# Designing a minibinder for a DUF5678 domain

The surface covered by this binder lay on a DUF5678 domain-containing protein from candidate-phyla bacteria. It combined a largely hydrophobic strand, helices bearing both nonpolar and charged side chains, and the surrounding loops.

Target sequence: MSHLTDGDRNKLADVLYDKYGKPLEKEHWGEFVAISPKGKSIVAPTLLEAMRKATAKFGRGNFLFKVGPRVVGTAL

Starting binder, 84 residues: QLLNEKNKIRFVFRTPPGTSEEAFLADMEDAKKQLFKVIRYISSKNLGLSDKEIEERIEKFAEKVLKEYLKNGGFVPSGTLIIQ

Predicted structure:
């Protein structure tokens, strides 16, 4: 039973962005951030670079966001 | 497959209240371009999807996001959407 539901993951994504993504908005608006479930983060100029760096450093399961109030999503 | 529950890449789609439709559509077009690059990279390693197949998946994702934006009156709540 230790699996997160989709709803739990969405709530976690909100918590992670509010805590680690929002502080980046002033200086990194429009860049991309990958945030691990434990709250470690990496910023990069592209979504692919953020994904690759975060996977290498934190492992799998990272959340990817565009820094800014507009658009984020979940990829394969 | 390589993208099981533990390996899924989560690009969280979020548009807070007050985002203009023009800003939302521009961000959506940017997100589609960025997602194309990510999915193409992942696909080259294990799925072999054509560029057209990748574009079709992204358009379906974008359509779902647009429906959420309109449903909520100009706002997309945070959500995890796996592109498959």
């Amino acid at each position: 039973m230790s699996h997160l539901t989709d709803g739990d993951r969405n709530k976690l994504a909100d918590v992670l962005y509010d805590k680690y993504g929002k502080p980046l908005e002033k200086e990194h608006w429009g860049e991309f951030v990958a945030i691990s479930p434990k709250g470690k983060s990496i910023v990069a100029p592209t979504l692919l670079e953020a994904m690759r760096k975060a996977t290498a450093k934190f492992g799998r399961g990272n959340f990817l966001f565009k820094v800014g109030p507009r658009v984020v999503g979940t990829a394969l | 497959q390589l993208l099981n529950e533990k390996n899924k890449i989560r690009f969280v789609f979020r548009t807070p209240p007050g985002t203009s439709e023009e800003a939302f559509l521009a961000d959506m077009e940017d997100a589609k371009k960025q997602l194309f690059k990510v999915i193409r990279y992942i696909s080259s390693k294990n799925l072999g999807l054509s560029d057209k197949e990748i574009e079709e998946r992204i358009e379906k994702f974008a359509e779902k996001v647009l429906k959420e934006y309109l449903k909520n009156g100009g706002f997309v709540p945070s959500g995890t959407l796996i592109i498959q």

A script chose the mutations, and each candidate was built from the running best and compared with it. All structures and binding outcomes here were predicted by computer, and none was measured.

## The binder's strands and their surroundings

The first candidate changed binder Leu3 to Lys, Ile9 to Leu and Tyr41 to Arg. Leu3 had grazed target Leu76, Ile9 on the first strand had rested on target Met51 and Leu64, and Tyr41 on the first helix had covered target Leu48, Met51 and Arg52. Computed binding went down. No reliable complex emerged, but an arginine facing target Arg52 may have been repelled.

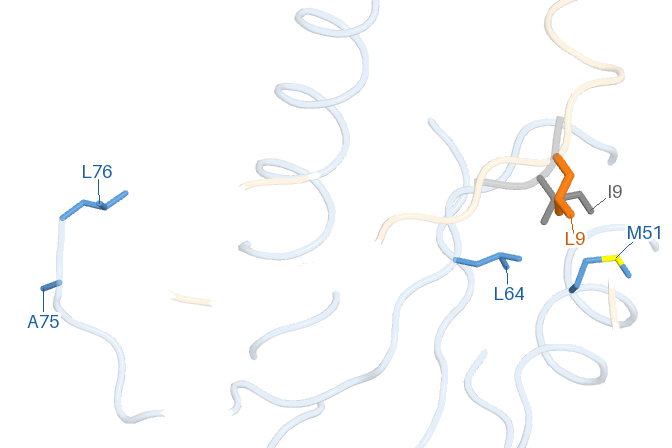
Binder Ile9 to Leu near target Met51 and Leu64, with the old side chain gray, the new one orange and target residues blue. In every panel, a dashed line is a polar contact in that particular model; the description keeps to bonds found in a majority of the models.

Next came Ala31 to His and Leu35 to Met in the helix, with Thr80 to Asn on the second strand. The helix residues had lightly touched target Val71 and Leu47, respectively, while Thr80 had hydrogen-bonded to target Asn10. The result was a predicted loss, and the binder's placement became uncertain. Histidine perhaps needed more room than alanine had occupied.

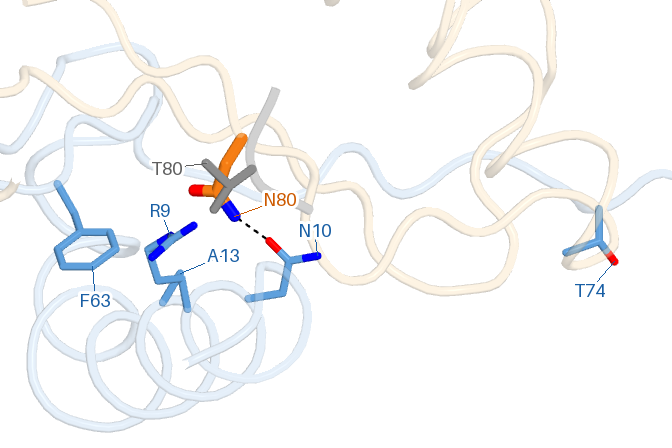
Binder Thr80 to Asn near target Arg9, Asn10 and Ala13.

Another candidate combined Thr15 to Gln, Thr80 to His and Ile83 to Leu. Loop residue Thr15 had skimmed target Arg70 and Val71, Thr80 had bonded to target Asn10, and Ile83 had leaned on target Ala75. Predicted binding held level, so the starting design stayed. In a shifted pose, His80 kept the hydrogen bond, while Gln15 and Leu83 made no lasting contact, suggesting that their predecessors' contacts were dispensable.

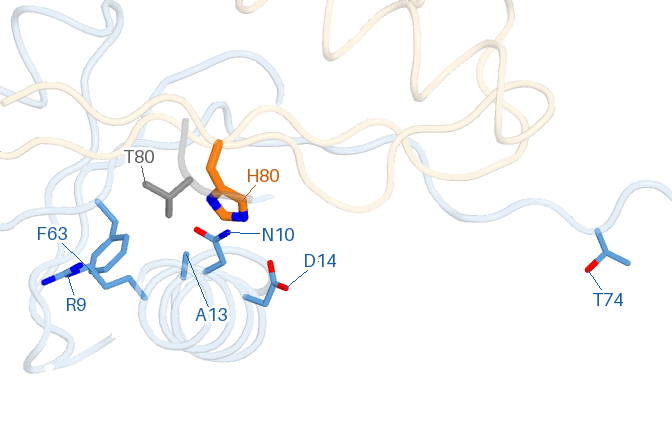
Binder Thr80 to His near target Asn10, Ala13 and Asp14.

Phe11 to His arrived with Pro16 to Lys and Asp30 to Glu. On the first strand, Phe11 had nestled against target Leu47, Leu64 and Val72. Pro16 had met target Pro69 and Arg70, and helix residue Asp30 had formed a salt bridge with target Lys66. Computed binding fell, leaving no trustworthy pose. A more polar ring among leucines was one plausible cause.

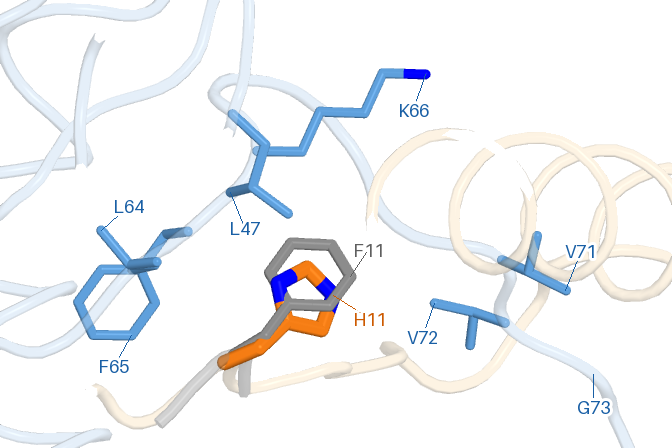
Binder Phe11 to His near target Leu47, Leu64 and Val72.

Arg10 to Gly, Val12 to Ile and Ala31 to Pro followed. Arg10 had lain against target Arg9 and Phe63, Val12 against target Ala13 and Phe65, and both had made backbone hydrogen bonds to target Leu64. Ala31 had brushed target Val71. This brought a predicted loss, with no dependable structure. Glycine may have loosened the strand, and proline, lacking an amide hydrogen, may have disrupted the helix.

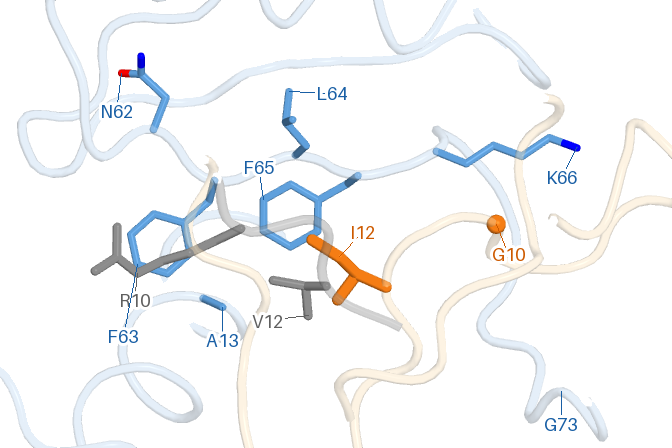
Binder Val12 to Ile and Arg10 to Gly near target Ala13, Phe63, Leu64 and Phe65.

The next candidate carried Lys6 to Asp, Arg10 to Gln and Leu81 to Gln. Loop residue Lys6 had grazed target Arg60, Arg10 had sat beside the like charge of target Arg9, and Leu81 had skimmed target Thr74 and Ala75. Computed binding was essentially unchanged, and nothing was kept. Asp6 made a backbone hydrogen bond to target Arg60, while Gln10 still touched target Arg9 but lost its backbone pairing. Relief of repulsion may have offset that loss.

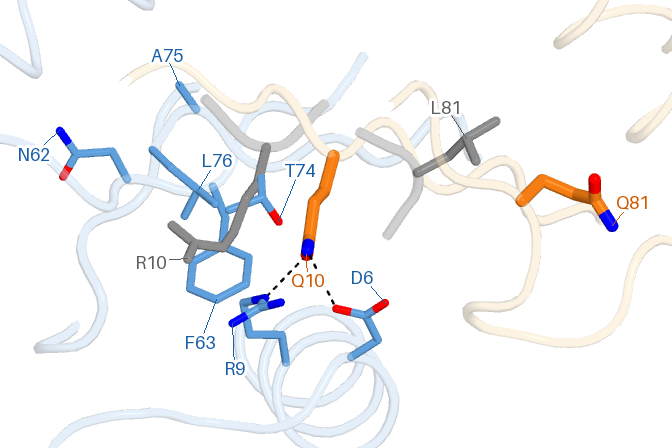
Binder Arg10 to Gln and Leu81 to Gln near target Arg9, Phe63, Thr74 and Ala75.

## The first helix and the flanking loops

Thr15 to Ile was tried with Asp27 to Val and Tyr41 to Met. Thr15 had lightly touched target Arg70 and Val71, helix residue Asp27 had pressed against that same pair, and Tyr41 had spanned target Leu48, Met51 and Arg52. Modelled binding dropped. The complex was too uncertain to read, though flexible methionine may have replaced the broad ring poorly.

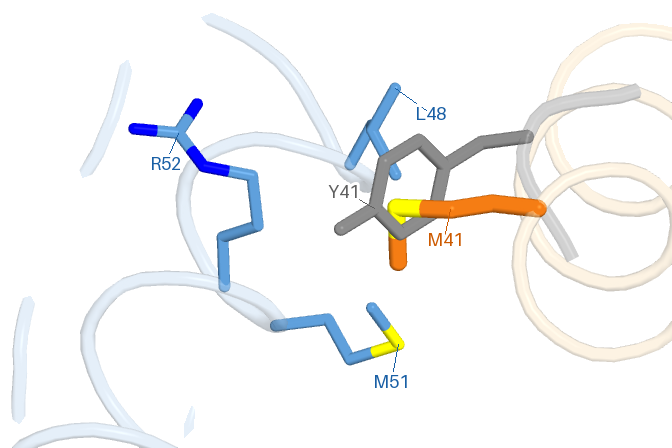
Binder Tyr41 to Met near target Leu48, Met51 and Arg52.

Asp27 to Pro was combined with Ile82 to Val and Ile83 to Ala. Asp27 had contacted target Arg70 and Val71, while both second-strand isoleucines had reached target Ala75, Ile82 only faintly. A predicted loss followed, without a credible pose. Proline could have distorted the helix, and the smaller strand residues could have weakened the binder's own packing.

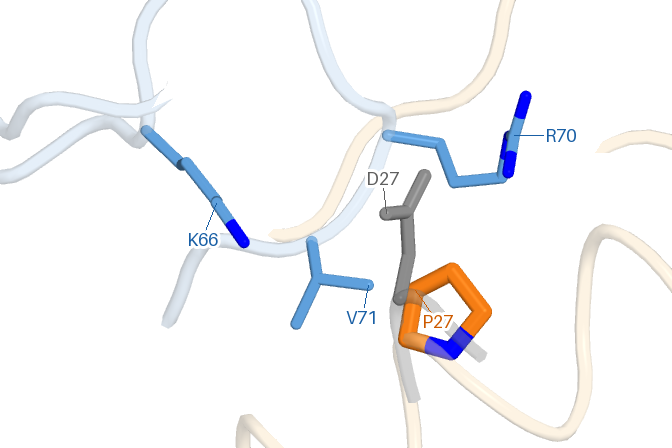
Binder Asp27 to Pro near target Lys66, Arg70 and Val71.

Then came Glu5 to Arg, Lys37 to Glu and Pro77 to Lys. Loop residue Glu5 had formed a salt bridge with target Arg9, helix residue Lys37 had grazed target Leu48, and loop residue Pro77 had lacked a stable partner. Computed binding went up, and this candidate became the running best. The binder shifted, with Arg5 just reaching target Arg60, Glu37 still grazing target Leu48, and Lys77 unengaged. The salt bridge and several other contacts disappeared, so the contacts did not explain the gain.

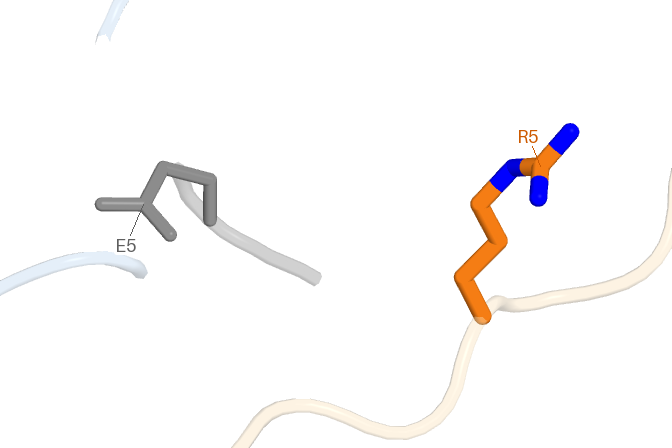
Binder Glu5 to Arg, with the old binder laid onto the new pose and no target residue close enough to draw.

On that new background, Arg5 to Glu joined Arg10 to Phe and Arg14 to Leu. Arg5 had brushed target Arg60, Arg10 had rested on target Arg9 and Phe63, and loop residue Arg14 had met target Tyr17 and Arg70. The outcome was a predicted loss. Phe10 no longer lay against target Phe63, Leu14 left target Tyr17, and binder Phe11 lost target Leu64. Thinner packing along the strand probably outweighed any relief from like charges.

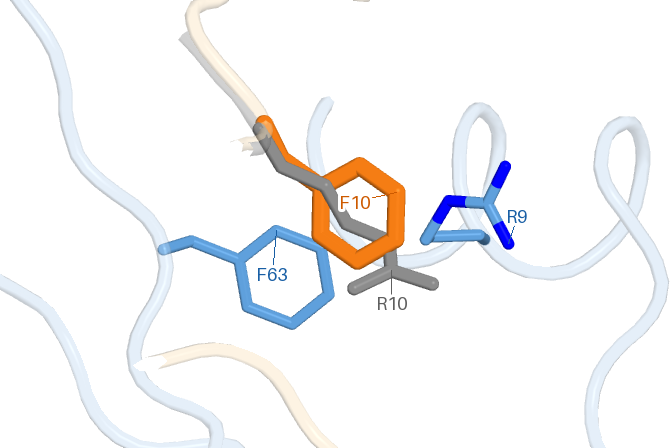
Binder Arg10 to Phe near target Arg9 and Phe63.

Arg5 to Asn, Pro16 to Val and Glu37 to Val all altered residues with only glancing contacts: Arg5 with target Arg60, Pro16 with target Pro69 and Val71, and Glu37 with target Leu48. Computed binding fell steeply, and the binder could not be placed reliably. Such faint contacts hardly explained this, but proline may have shaped its loop, and valine generally suits helices poorly.

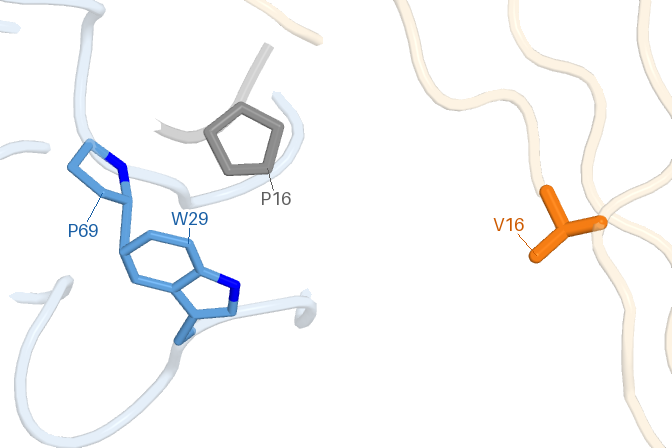
Binder Pro16 to Val near target Trp29 and Pro69, with the variant laid onto the earlier design's pose.

Lys8 to Arg, just before the first strand, accompanied Ala23 to Trp and Ile39 to Leu in the helix. None of the old residues had touched the target consistently. A large predicted gain made this the running best, with all three mutations carried forward.

In the shifted pose, Trp23 lay against target Trp29 and Arg70, Arg8 skimmed target Gly61 and Asn62, and Leu39 had no steady partner. Binder Leu3 also reached target Arg60, while binder Asn7 and Arg10 gained backbone bonds to target Gly61 and Asn62, respectively. Tryptophan's broad ring suits both aromatic and arginine neighbors, making it a plausible contributor, although its effect was not isolated.

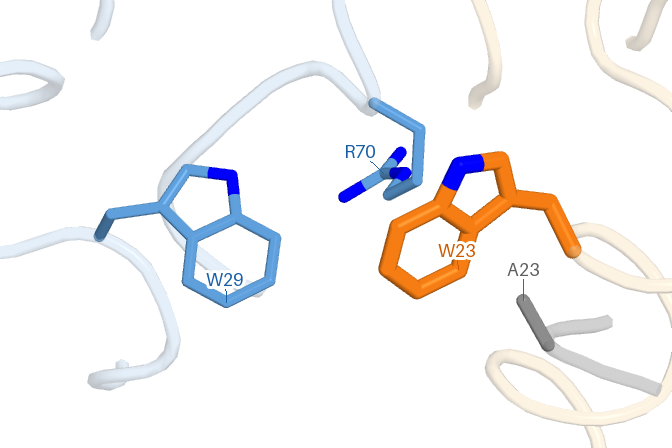
Binder Ala23 to Trp near target Trp29 and Arg70.

## The target's strand edge and neighboring patches

Arg10 to Thr was tested with Gln34 to Lys and Tyr41 to Met. Arg10 had paired with the backbone of target Asn62 and Leu64. Helix residue Gln34 had touched target Phe32 and hydrogen-bonded to the backbone of target Leu47, while Tyr41 had both covered and hydrogen-bonded to target Arg52. The predicted loss was large, and no convincing pose remained. Methionine lacks tyrosine's hydroxyl and lysine would bring charge into nonpolar surroundings, so both helix contacts may have suffered.

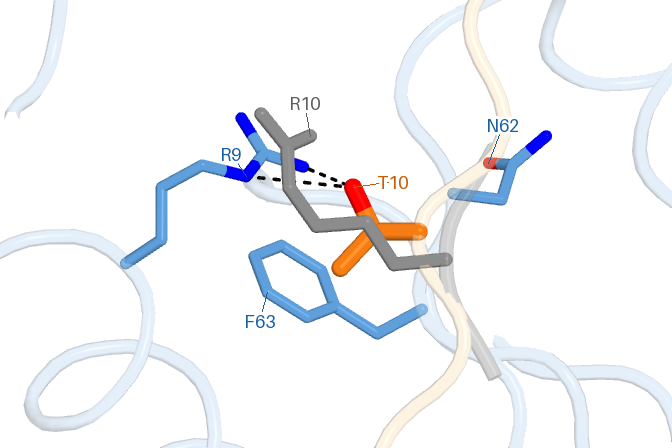
Binder Arg10 to Thr near target Arg9, Asn62 and Phe63.

Another candidate changed Leu3 to Lys, Arg8 to Tyr and Val12 to Asn. Leu3 had leaned on target Arg60, Arg8 had brushed target Gly61 and Asn62, and Val12 had fitted against target Ala13 and Phe65. Computed binding went down sharply. Lys3 made no stable contact, and Tyr8 only light ones. Asn12 kept its backbone bond but lost target Ala13, and binder Asn7 lost its bond to target Gly61. A polar amide probably suited the nonpolar site less well than valine.

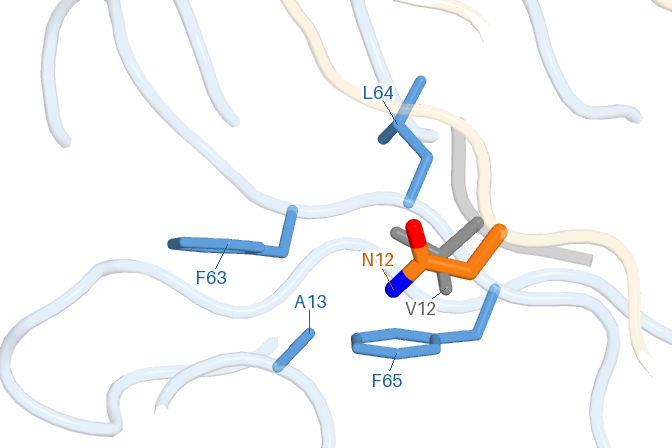
Binder Val12 to Asn near target Ala13, Leu64 and Phe65.

Arg5 to Glu, Arg8 to Gly and Trp23 to Glu came next. Arg5 had hydrogen-bonded to the backbone of target Leu4, Arg8 had grazed target Gly61 and Asn62, and Trp23 had covered target Trp29 and Arg70. This produced a large predicted loss. The pose moved, and although Gly8 gained a backbone bond to target Gly61, Glu5 scarcely reached target Arg60 and Glu23 found no partner. Binder Arg14 also lost a salt bridge to target Asp18. The result fitted a role for Trp23 without proving it.

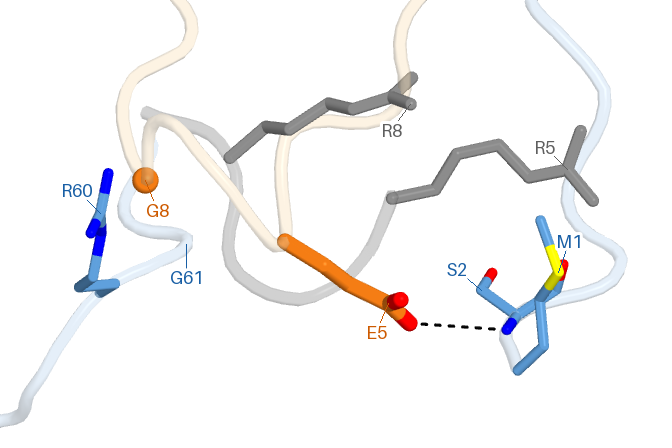
Binder Arg5 to Glu and Arg8 to Gly near target Arg60 and Gly61, with the old binder laid onto the new pose.

Gln34 to Val was grouped with Val38 to Glu and Lys77 to Gln. Gln34 had bonded to target Leu47, Val38 had sat among target Leu47, Leu48 and Met51, and Lys77 had just reached target Asp14. Predicted binding plunged, and the arrangement of the chains became uncertain. Burying a carboxylate in a hydrophobic patch was probably costly, as was removing the glutamine's hydrogen bond.

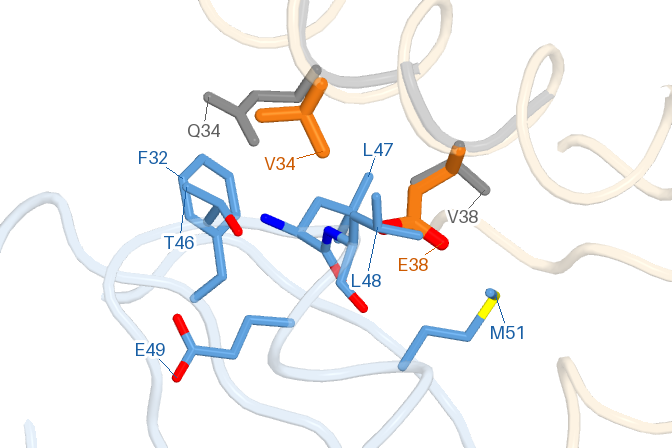
Binder Gln34 to Val and Val38 to Glu near target Phe32, Leu47, Leu48 and Met51, with the variant laid onto the earlier design's pose.

Leu3 to Asp, Asn7 to Asp and Pro16 to Lys altered loop residues that had engaged target Arg60, Gly61 and Pro69, respectively. Computed binding dropped a long way. Asp3 lost steady contact, Asp7 lost the backbone bond, and Lys16 sat near the like charge of target Lys22. Repulsion and looser loops may both have contributed.

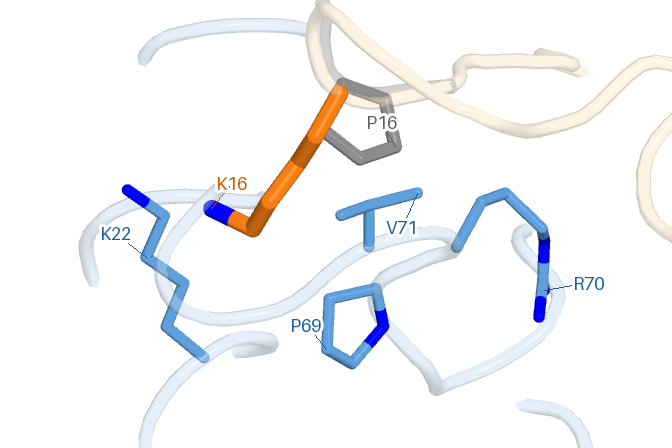
Binder Pro16 to Lys near target Lys22, Pro69 and Arg70.

## The whole interface

The best design overall came from the twelfth candidate and carried Glu5 to Arg, Lys8 to Arg, Ala23 to Trp, Lys37 to Glu, Ile39 to Leu and Pro77 to Lys. It showed a large predicted gain over the start, with a confidently modelled interface.

Final binder: QLLNRKNRIRFVFRTPPGTSEEWFLADMEDAKKQLFEVLRYISSKNLGLSDKEIEERIEKFAEKVLKEYLKNGGFVKSGTLIIQ

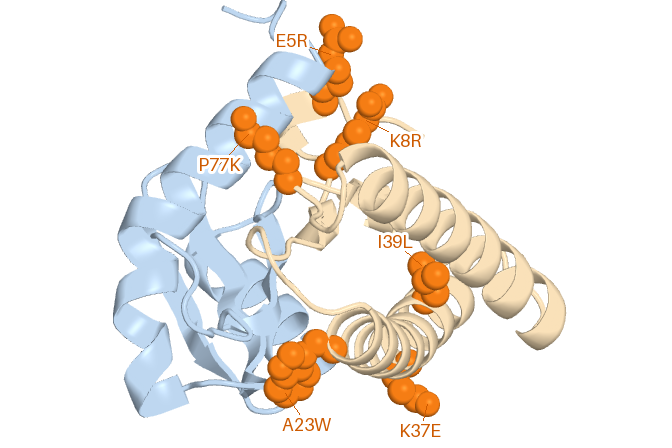
The final complex, with the target pale blue, the binder pale orange and side chains that differ from the start as orange spheres.

Because mutations always came in groups, preferences at single positions remained inferences. The predictions favored a binder strand paired with the backbone of target Asn62 and Leu64, with hydrophobic Ile9, Phe11 and Val12 covering target Met51, Leu47, Leu64, Ala13 and Phe65. Binder position 10 accepted long polar side chains, arginine or, on the starting design, glutamine. In the adjoining loops, the favored design held Leu3 against target Arg60, Arg5 at the backbone of target Leu4, Arg14 beside target Tyr17 and Asp18, and Pro16 against target Pro69.

Along the binder's helix, the predictions favored a large aromatic at position 23 for target Trp29 and Arg70, acidic residues at 27 and 30 for target Lys66 and Arg70, and a hydrogen-bonding glutamine at 34. Nonpolar Val38 and aromatic Tyr41 covered the target helix from Leu47 to Arg52. The changes to avoid were those that accompanied predicted losses: polar or charged replacements at binder positions 11, 12 and 38, removal of the rings at 16, 23 and 41, glycine in the paired strand, and proline within the helix.